# Designing a minibinder against an Aquisalimonas autotransporter

The target was an autotransporter domain-containing protein from unclassified Aquisalimonas.

Target sequence: MAGSLTVSGGLAAYEDDALTDVVFGPTLAINGRMDNGLYLRAQGMYLENSQNEERFDDDRAQAFRGDIEAGIARRAHPWFDVIMALEGAHIDRDWARSRTDGGASVGFRAQRDDLETEVQALYRYPNRGDESGQAGIRFRTGGVIQDSGWGAGIEVSWLTDEVFGSAVVHRRF

Starting binder sequence: SEELRRAMRRFVSASVRAFFADEVTDDDIREVVRAGRDLLEALVRDREEDDGDDSVNARAARAALATFDELTEPFLEEDAD

The two are predicted to dock like this:
Amino acid sequence: MAGSLTVSGGLAAYEDDALTDVVFGPTLAINGRMDNGLYLRAQGMYLENSQNEERFDDDRAQAFRGDIEAGIARRAHPWFDVIMALEGAHIDRDWARSRTDGGASVGFRAQRDDLETEVQALYRYPNRGDESGQAGIRFRTGGVIQDSGWGAGIEVSWLTDEVFGSAVVHRRF
Amino acid sequence: SEELRRAMRRFVSASVRAFFADEVTDDDIREVVRAGRDLLEALVRDREEDDGDDSVNARAARAALATFDELTEPFLEEDAD
């Protein structure tokens, strides 16, 4: 049972090629790590924009997005892990067809004191044959203060058809 | 962009090789980190070209590169004795 559990909450933002406006709203994530390097991360986002509201409220945009990662972080040095993961994502958005992707990622995590930085390359492939895959880059940084178990972090993912990210507060248990 | 695509391939190749190596050397680690930096630089240029120098996406990419450099610079230096 050795390992850690981190719960994170904050604000997320999202945009894609189908909607020119940015949507944003609350996000919640969990990240469980085992001492052997296995990890599971799940995140949900509820997203909307505040559009001009007239008597005909036709500019509203809402979405829900969920993401999951399951992978292995190989500790190659006390400050350096190499990471590979399988991923899944689903988005419901009222401006475009919903989408479910599977995928994989590879990259590394650098650690110094209480801070971590991750850089990953990722590919997402859709579950439908009439949609194209996406490639992208994910950047995460932040950390948890050892004495309190609280911290903060930022994530941004740049993919072929979408960009999204979040700023969160962490609580490690 | 073609630069971004090449940087992606180099980063993925270095990372996969390090993940499956029998033993990961300091040179392997430096290669992954350097390839990651090159990838972020390519991302910055891609966003500046597509979205403009002052766009939010270009600024975010530059911030990511700057944060990356601050956190990883000691590990890339080869200060000798």

All structures and effects on binding were computed rather than measured, and reflect how a structure prediction model judged the interface.

## The third helix and its neighbours

The first step mutated the binder's arginine 47 to lysine, alanine 60 to leucine and phenylalanine 75 to asparagine. Together they were expected to help. Lys47 in the second helix still lay against the target's Trp158, and Asn75 in the third kept the contact with its Trp79. Ala60 had only grazed Trp158, whereas the longer Leu60 reached the target's Val156, plausibly adding hydrophobic burial. All three mutations entered the running best.

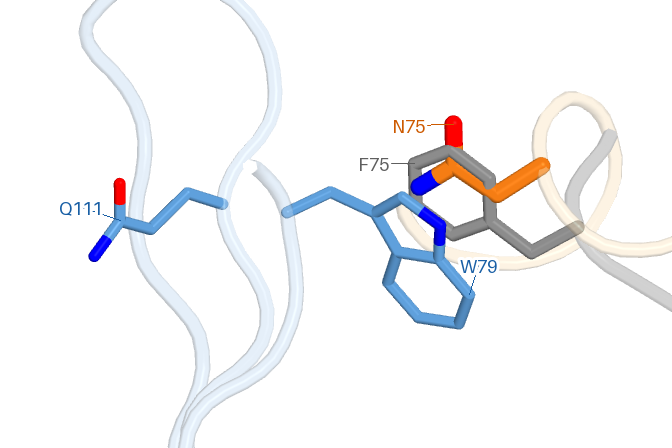
Phenylalanine 75 to asparagine near the target's Trp79 and Gln111, with the old side chain gray, the new one orange and target residues blue. The close-ups each come from a single predicted structure, whose polar contacts are dashed; the text counts only contacts that most of the models share.

Next came glutamate 70 to alanine, leucine 71 to isoleucine and asparagine 75 to proline. Predicted binding was about the same, so the running best stood. Ala70 kept a hydrogen bond to the target's Arg112, made through the backbone. Ile71 retained only Thr117 from leucine's broad patch on the target, and Pro75 let go of Trp79, losses that apparently cost little.

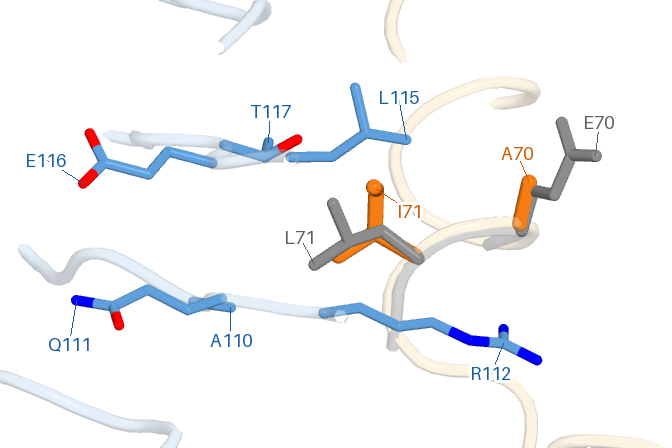
Leucine 71 to isoleucine and glutamate 70 to alanine, with the target's Ala110 to Arg112 and Leu115 to Thr117.

With alanine 18 to tryptophan, valine 32 to tryptophan and asparagine 57 to arginine, the design was far less likely to bind, by the model, and was dropped. Trp18 preserved the backbone bond to the target's Arg74, and Arg57 turned a hydrogen bond with its Glu15 into a salt bridge. Trp32 added the target's Val82 to valine's partners, Phe80 and Phe108, but the binder's Val16 and Val33 lost contacts. The added bulk may have disturbed the fit.

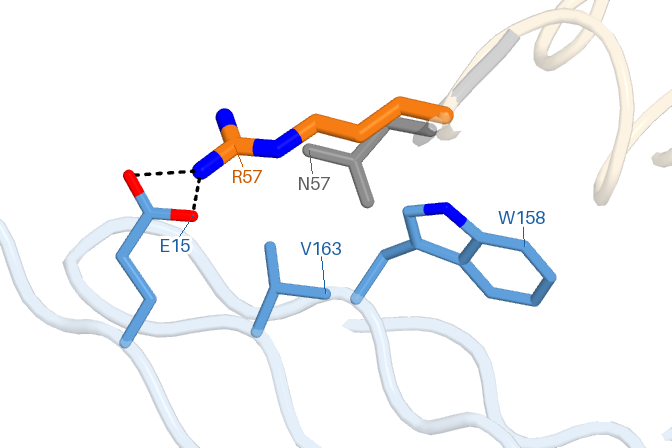
Asparagine 57 to arginine, with the target's Glu15, Trp158 and Val163.

The following step combined phenylalanine 68 to histidine, leucine 71 to isoleucine and aspartate 79 to leucine, all in the third helix. This set was expected to help and became part of the running best. His68 held the target's Phe108 but not Val119, while Ile71 settled against its Ala110, Gln111 and Thr117. Where aspartate had found no lasting partner, the binder's Leu79 met the target's His77 and Trp79. A nonpolar side chain suits those rings and may explain the gain, though it was never tested alone.

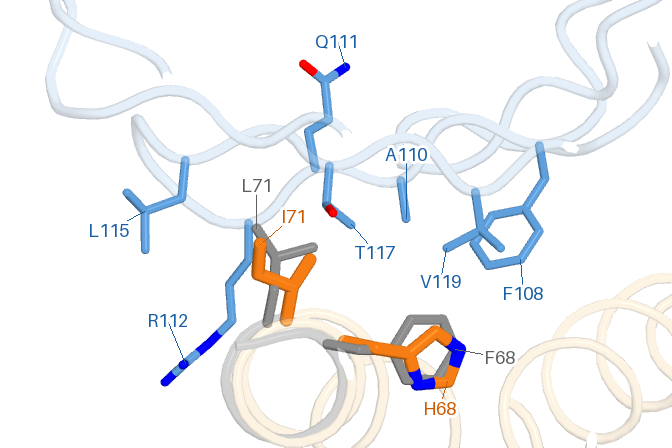
Leucine 71 to isoleucine and phenylalanine 68 to histidine, among target residues including Phe108, Ala110, Gln111 and Thr117.

Changing histidine 68 to phenylalanine, glutamate 70 to aspartate and asparagine 75 to leucine made no clear difference to predicted binding, and the running best remained. Phe68 recovered the target's Val119, and Asp70 kept the backbone bond to its Arg112. Leu75 traded a hydrogen bond to the target's Gln111 backbone for contact with Arg112. Histidine at 68 therefore seemed dispensable.

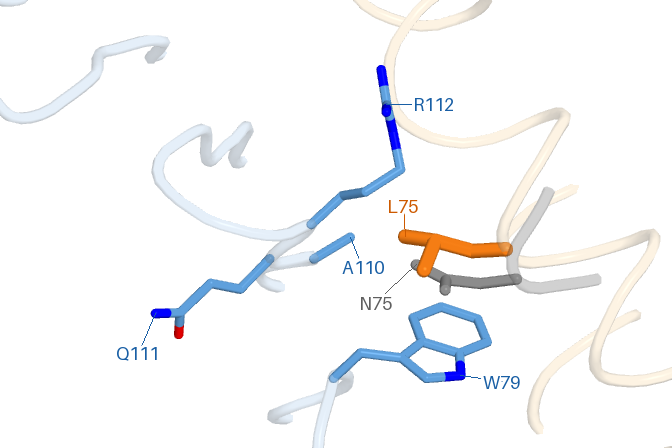
Asparagine 75 to leucine, with the target's Trp79, Ala110, Gln111 and Arg112.

## The first two helices, their loop and the third helix's side

Valine 24 to tyrosine, leucine 39 to phenylalanine and leucine 43 to phenylalanine were expected to hurt, and were not kept. In the loop, Tyr24 stayed on the target's Ala76 and added a hydrogen bond to its Arg74, while the binder's Ala18 lost its own bond to that arginine. Both phenylalanines still met the target's Ile137, but the binder's Met8 left it. The larger rings may have displaced their neighbours.

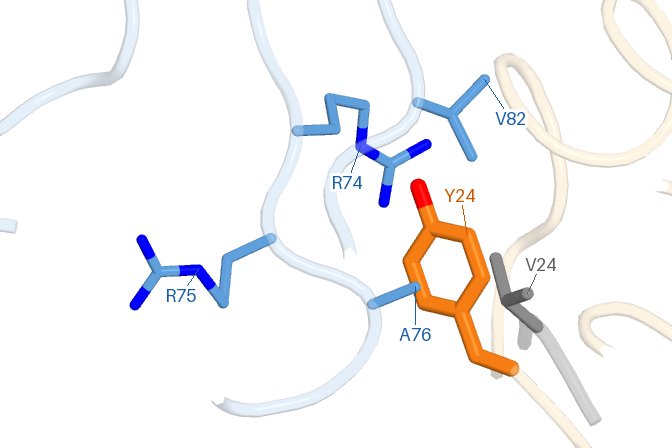
Valine 24 to tyrosine, with the target's Arg74, Arg75, Ala76 and Val82.

After phenylalanine 11 to serine, serine 15 to methionine and valine 32 to isoleucine, the design was about as likely to bind, by the model, and was set aside. Ser11 gave up phenylalanine's whole patch on the target, including Gly107, Phe108 and Val119. Met15 extended from the target's Val106 to Gly107, perhaps compensating in part. Ile32 touched the same target rings as valine, Phe80 and Phe108.

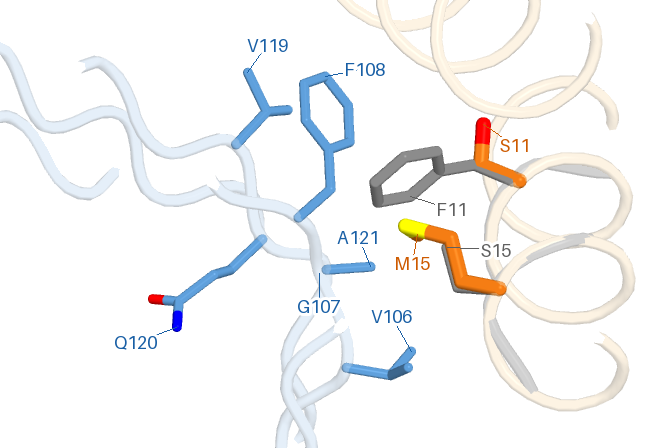
Phenylalanine 11 to serine and serine 15 to methionine, with the target's Val106 to Phe108 and Val119 to Ala121.

Aspartate 26 to proline, alanine 66 to glycine and glutamate 70 to alanine were expected neither to help nor to hurt, and were not adopted. Position 26 had only brushed the target's His77, and 66 had no steady partner, so little was at stake. This time Ala70 lost the backbone bond to the target's Arg112, with no evident penalty.

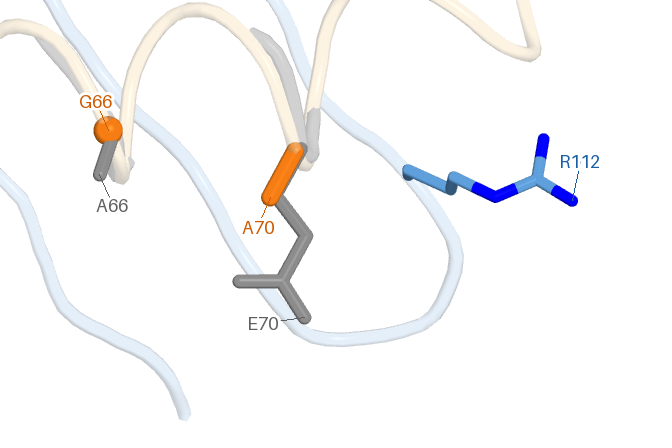
Glutamate 70 to alanine and alanine 66 to glycine, with the target's Arg112.

In the first helix, methionine 8 to phenylalanine, serine 15 to asparagine and phenylalanine 20 to asparagine left predicted binding much as it was, and the running best held. Phe8 kept the target's Ala121 but exchanged Gly136 and Ile137 for Ala135. Asn15 added the target's Gly107, while Asn20 largely withdrew from its Met84, suggesting that phenylalanine's contact there was not essential.

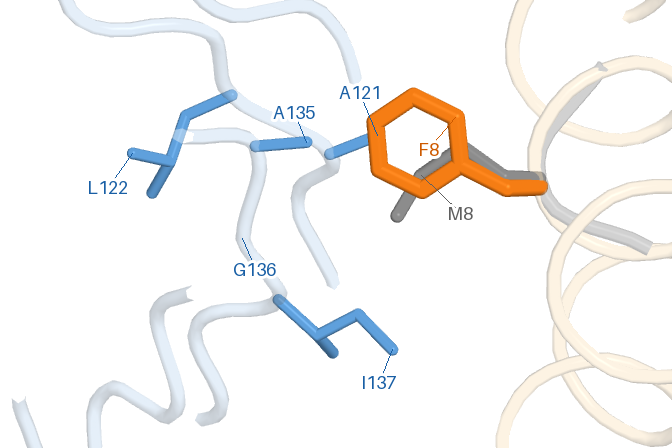
Methionine 8 to phenylalanine, with the target's Ala121, Leu122 and Ala135 to Ile137.

Valine 12 to methionine, valine 32 to tryptophan and alanine 64 to methionine were expected to hurt greatly, and were discarded. Each reached further across the target: Met12 to Ala121, Trp32 to Val82 and Gly107, and Met64 to Trp158. However, the binder's Ile29, Val33 and Asn57 lost contacts. Both steps containing Trp32 fared much worse while Ile32 was tolerated, which suggested limited room here, although tryptophan was never tried alone.

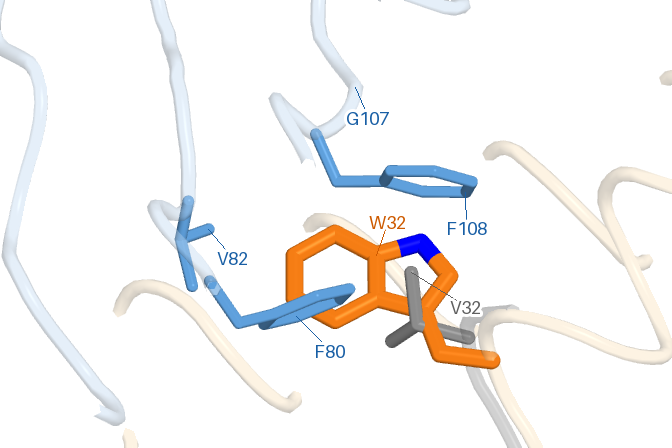
Valine 32 to tryptophan, with the target's Phe80, Val82, Gly107 and Phe108.

The model saw little change in likely binding from aspartate 22 to glutamine, valine 33 to alanine and glutamate 70 to phenylalanine, so none was retained. Gln22 preserved the backbone bond to the target's Arg74. The shorter Ala33 pulled back from the target's Trp79 and Phe80, while Phe70 leaned on its Arg112 and Leu115, possibly offsetting that loss.

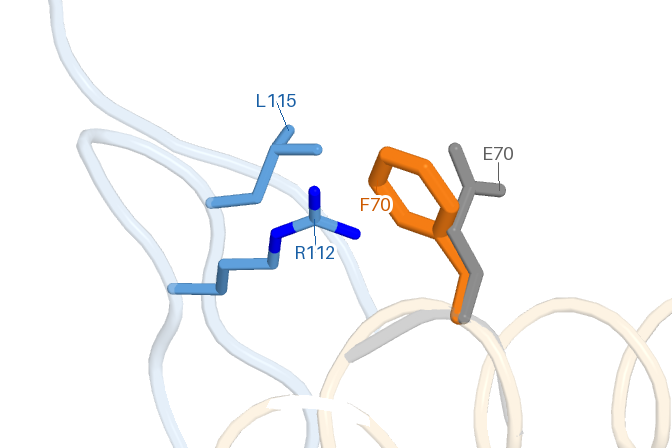
Glutamate 70 to phenylalanine, with the target's Arg112 and Leu115.

Alanine 18 to serine, leucine 39 to serine and glutamate 70 to asparagine were neutral for predicted binding, leaving the running best in place. Ser18 kept the backbone bond to the target's Arg74, and Asn70 added a hydrogen bond to its Arg112. Ser39 nearly lost the target's Ile137, a nonpolar contact that seemed expendable in this combination.

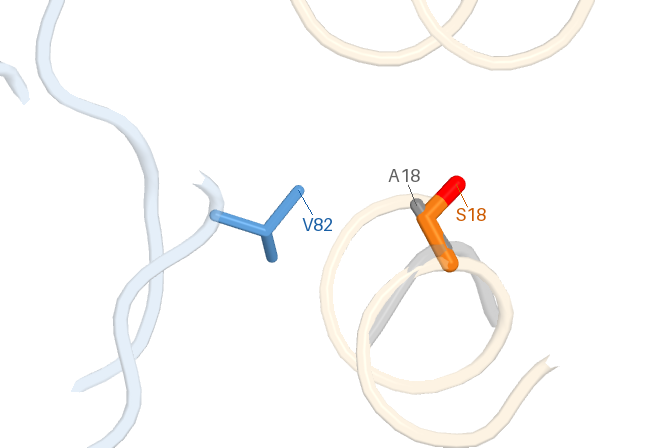
Alanine 18 to serine, with the target's Val82.

Valine 24 to tyrosine, isoleucine 29 to leucine and asparagine 57 to valine made the design less likely to bind, by the model, and were rejected. Leu29 lost the target's Ala76, and Val57 bonded to its Trp158 through the backbone and touched Val163. Tyr24 again hydrogen-bonded to the target's Arg74, while the binder's Ala18 and Asp22 lost their bonds to it. As the mutation shared with the earlier setback at this loop, tyrosine was the likeliest cause.

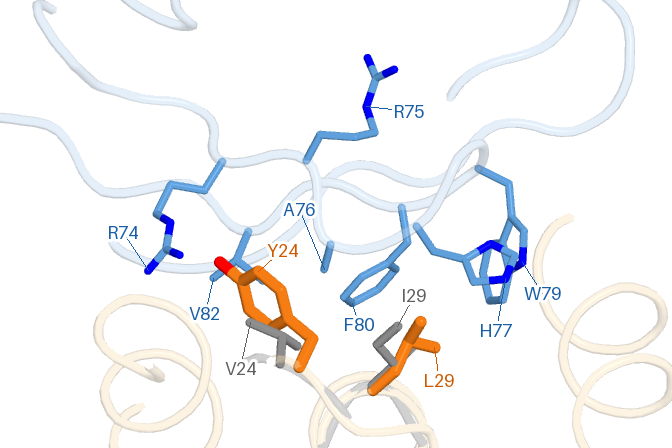
Isoleucine 29 to leucine and valine 24 to tyrosine, with target residues including Arg74, Ala76, His77, Trp79 and Phe80.

For glutamate 23 to aspartate, valine 24 to isoleucine and leucine 43 to isoleucine, predicted binding held level, and the running best was unchanged. Asp23 lost a glancing contact with the target's Arg74, Ile24 gained a firmer one, and Ile43 kept leucine's partners. The binder's Ala18 lost its Arg74 bond here too, so that loss alone could not explain the results with tyrosine.

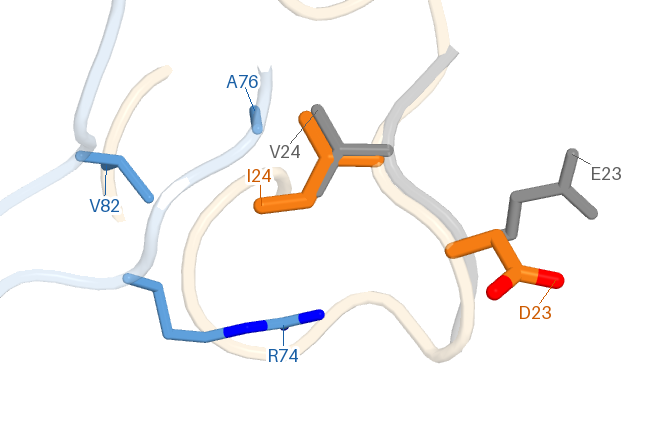
Valine 24 to isoleucine and glutamate 23 to aspartate, with the target's Arg74, Ala76 and Val82.

## Contacts near the target's Thr141 and Val156

Phenylalanine 20 to leucine, aspartate 51 to glutamate and threonine 67 to glutamine had no clear predicted effect and were not carried forward. Leu20 left the target's Met84, and position 51 remained without a steady partner. Gln67 kept threonine's contacts with the target's Phe139 and Thr141 and added a hydrogen bond to the latter, with no net benefit.

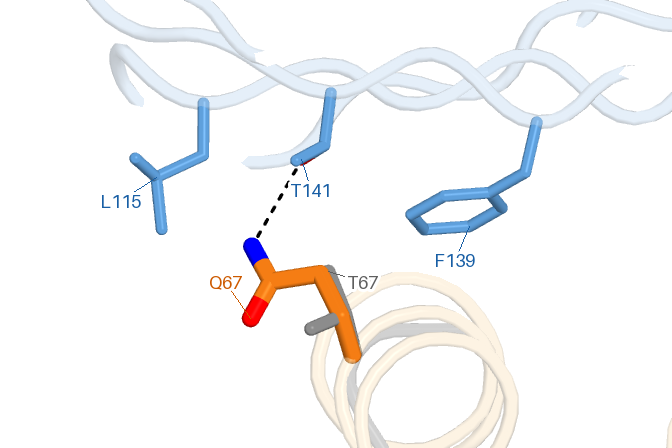
Threonine 67 to glutamine, with the target's Leu115, Phe139 and Thr141.

Alanine 21 to leucine, leucine 60 to phenylalanine and glutamate 70 to arginine left the design about as likely to bind, by the model, and were passed over. Leu21 maintained the backbone bond to the target's Arg74, but Phe60 only skimmed its Val156 and Trp158. Arg70 lost the target's Arg112, which instead formed a hydrogen bond with the binder's Asn75 and a salt bridge with its Glu78, perhaps balancing the change.

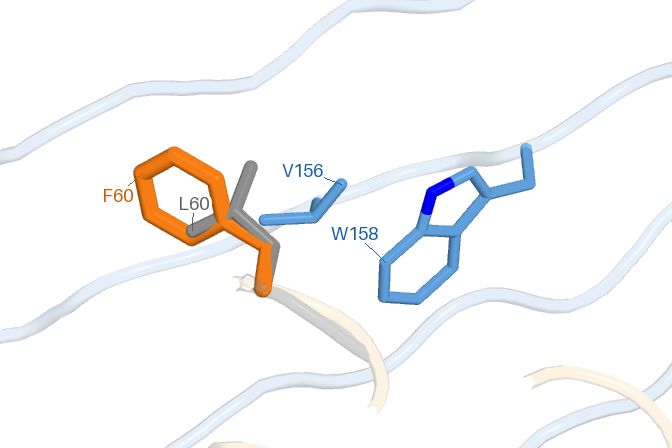
Leucine 60 to phenylalanine, with the target's Val156 and Trp158.

## The whole interface

The best design came from the fourth step and carried Lys47, Leu60, His68, Ile71, Asn75 and Leu79. Its interface was confidently predicted, and it was more likely to bind than the starting design, by the model.

Final binder sequence: SEELRRAMRRFVSASVRAFFADEVTDDDIREVVRAGRDLLEALVRDKEEDDGDDSVNARLARAALATHDEITEPNLEELAD

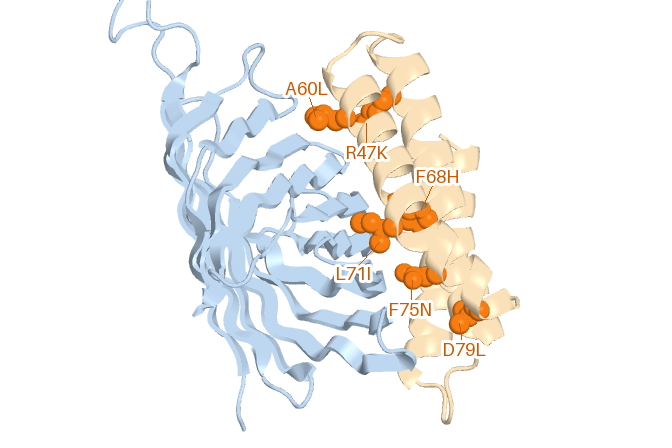
The final complex, with the target pale blue, the binder pale orange and side chains that differ from the start as orange spheres.

The predictions favored broad, mostly nonpolar coverage of the target's strands. The binder's Phe19, never mutated, covered the target's Ile72, Val82 and Met84, while aliphatic side chains at binder positions 29 and 32 met its Phe80, and one at 43 met its Ile137 and Trp158. The gains came with leucines at binder positions 60 and 79, reaching the target's Val156 and its His77 and Trp79, though neither was isolated.

Binder positions 18, 21 and 22 held the target's Arg74 through backbone bonds that survived side-chain changes, and position 70 accepted widely varied chemistry. The predictions favored valine or isoleucine at binder positions 24 and 32, and argued against tyrosine at 24 and tryptophan at 32, where extra contacts came with losses elsewhere.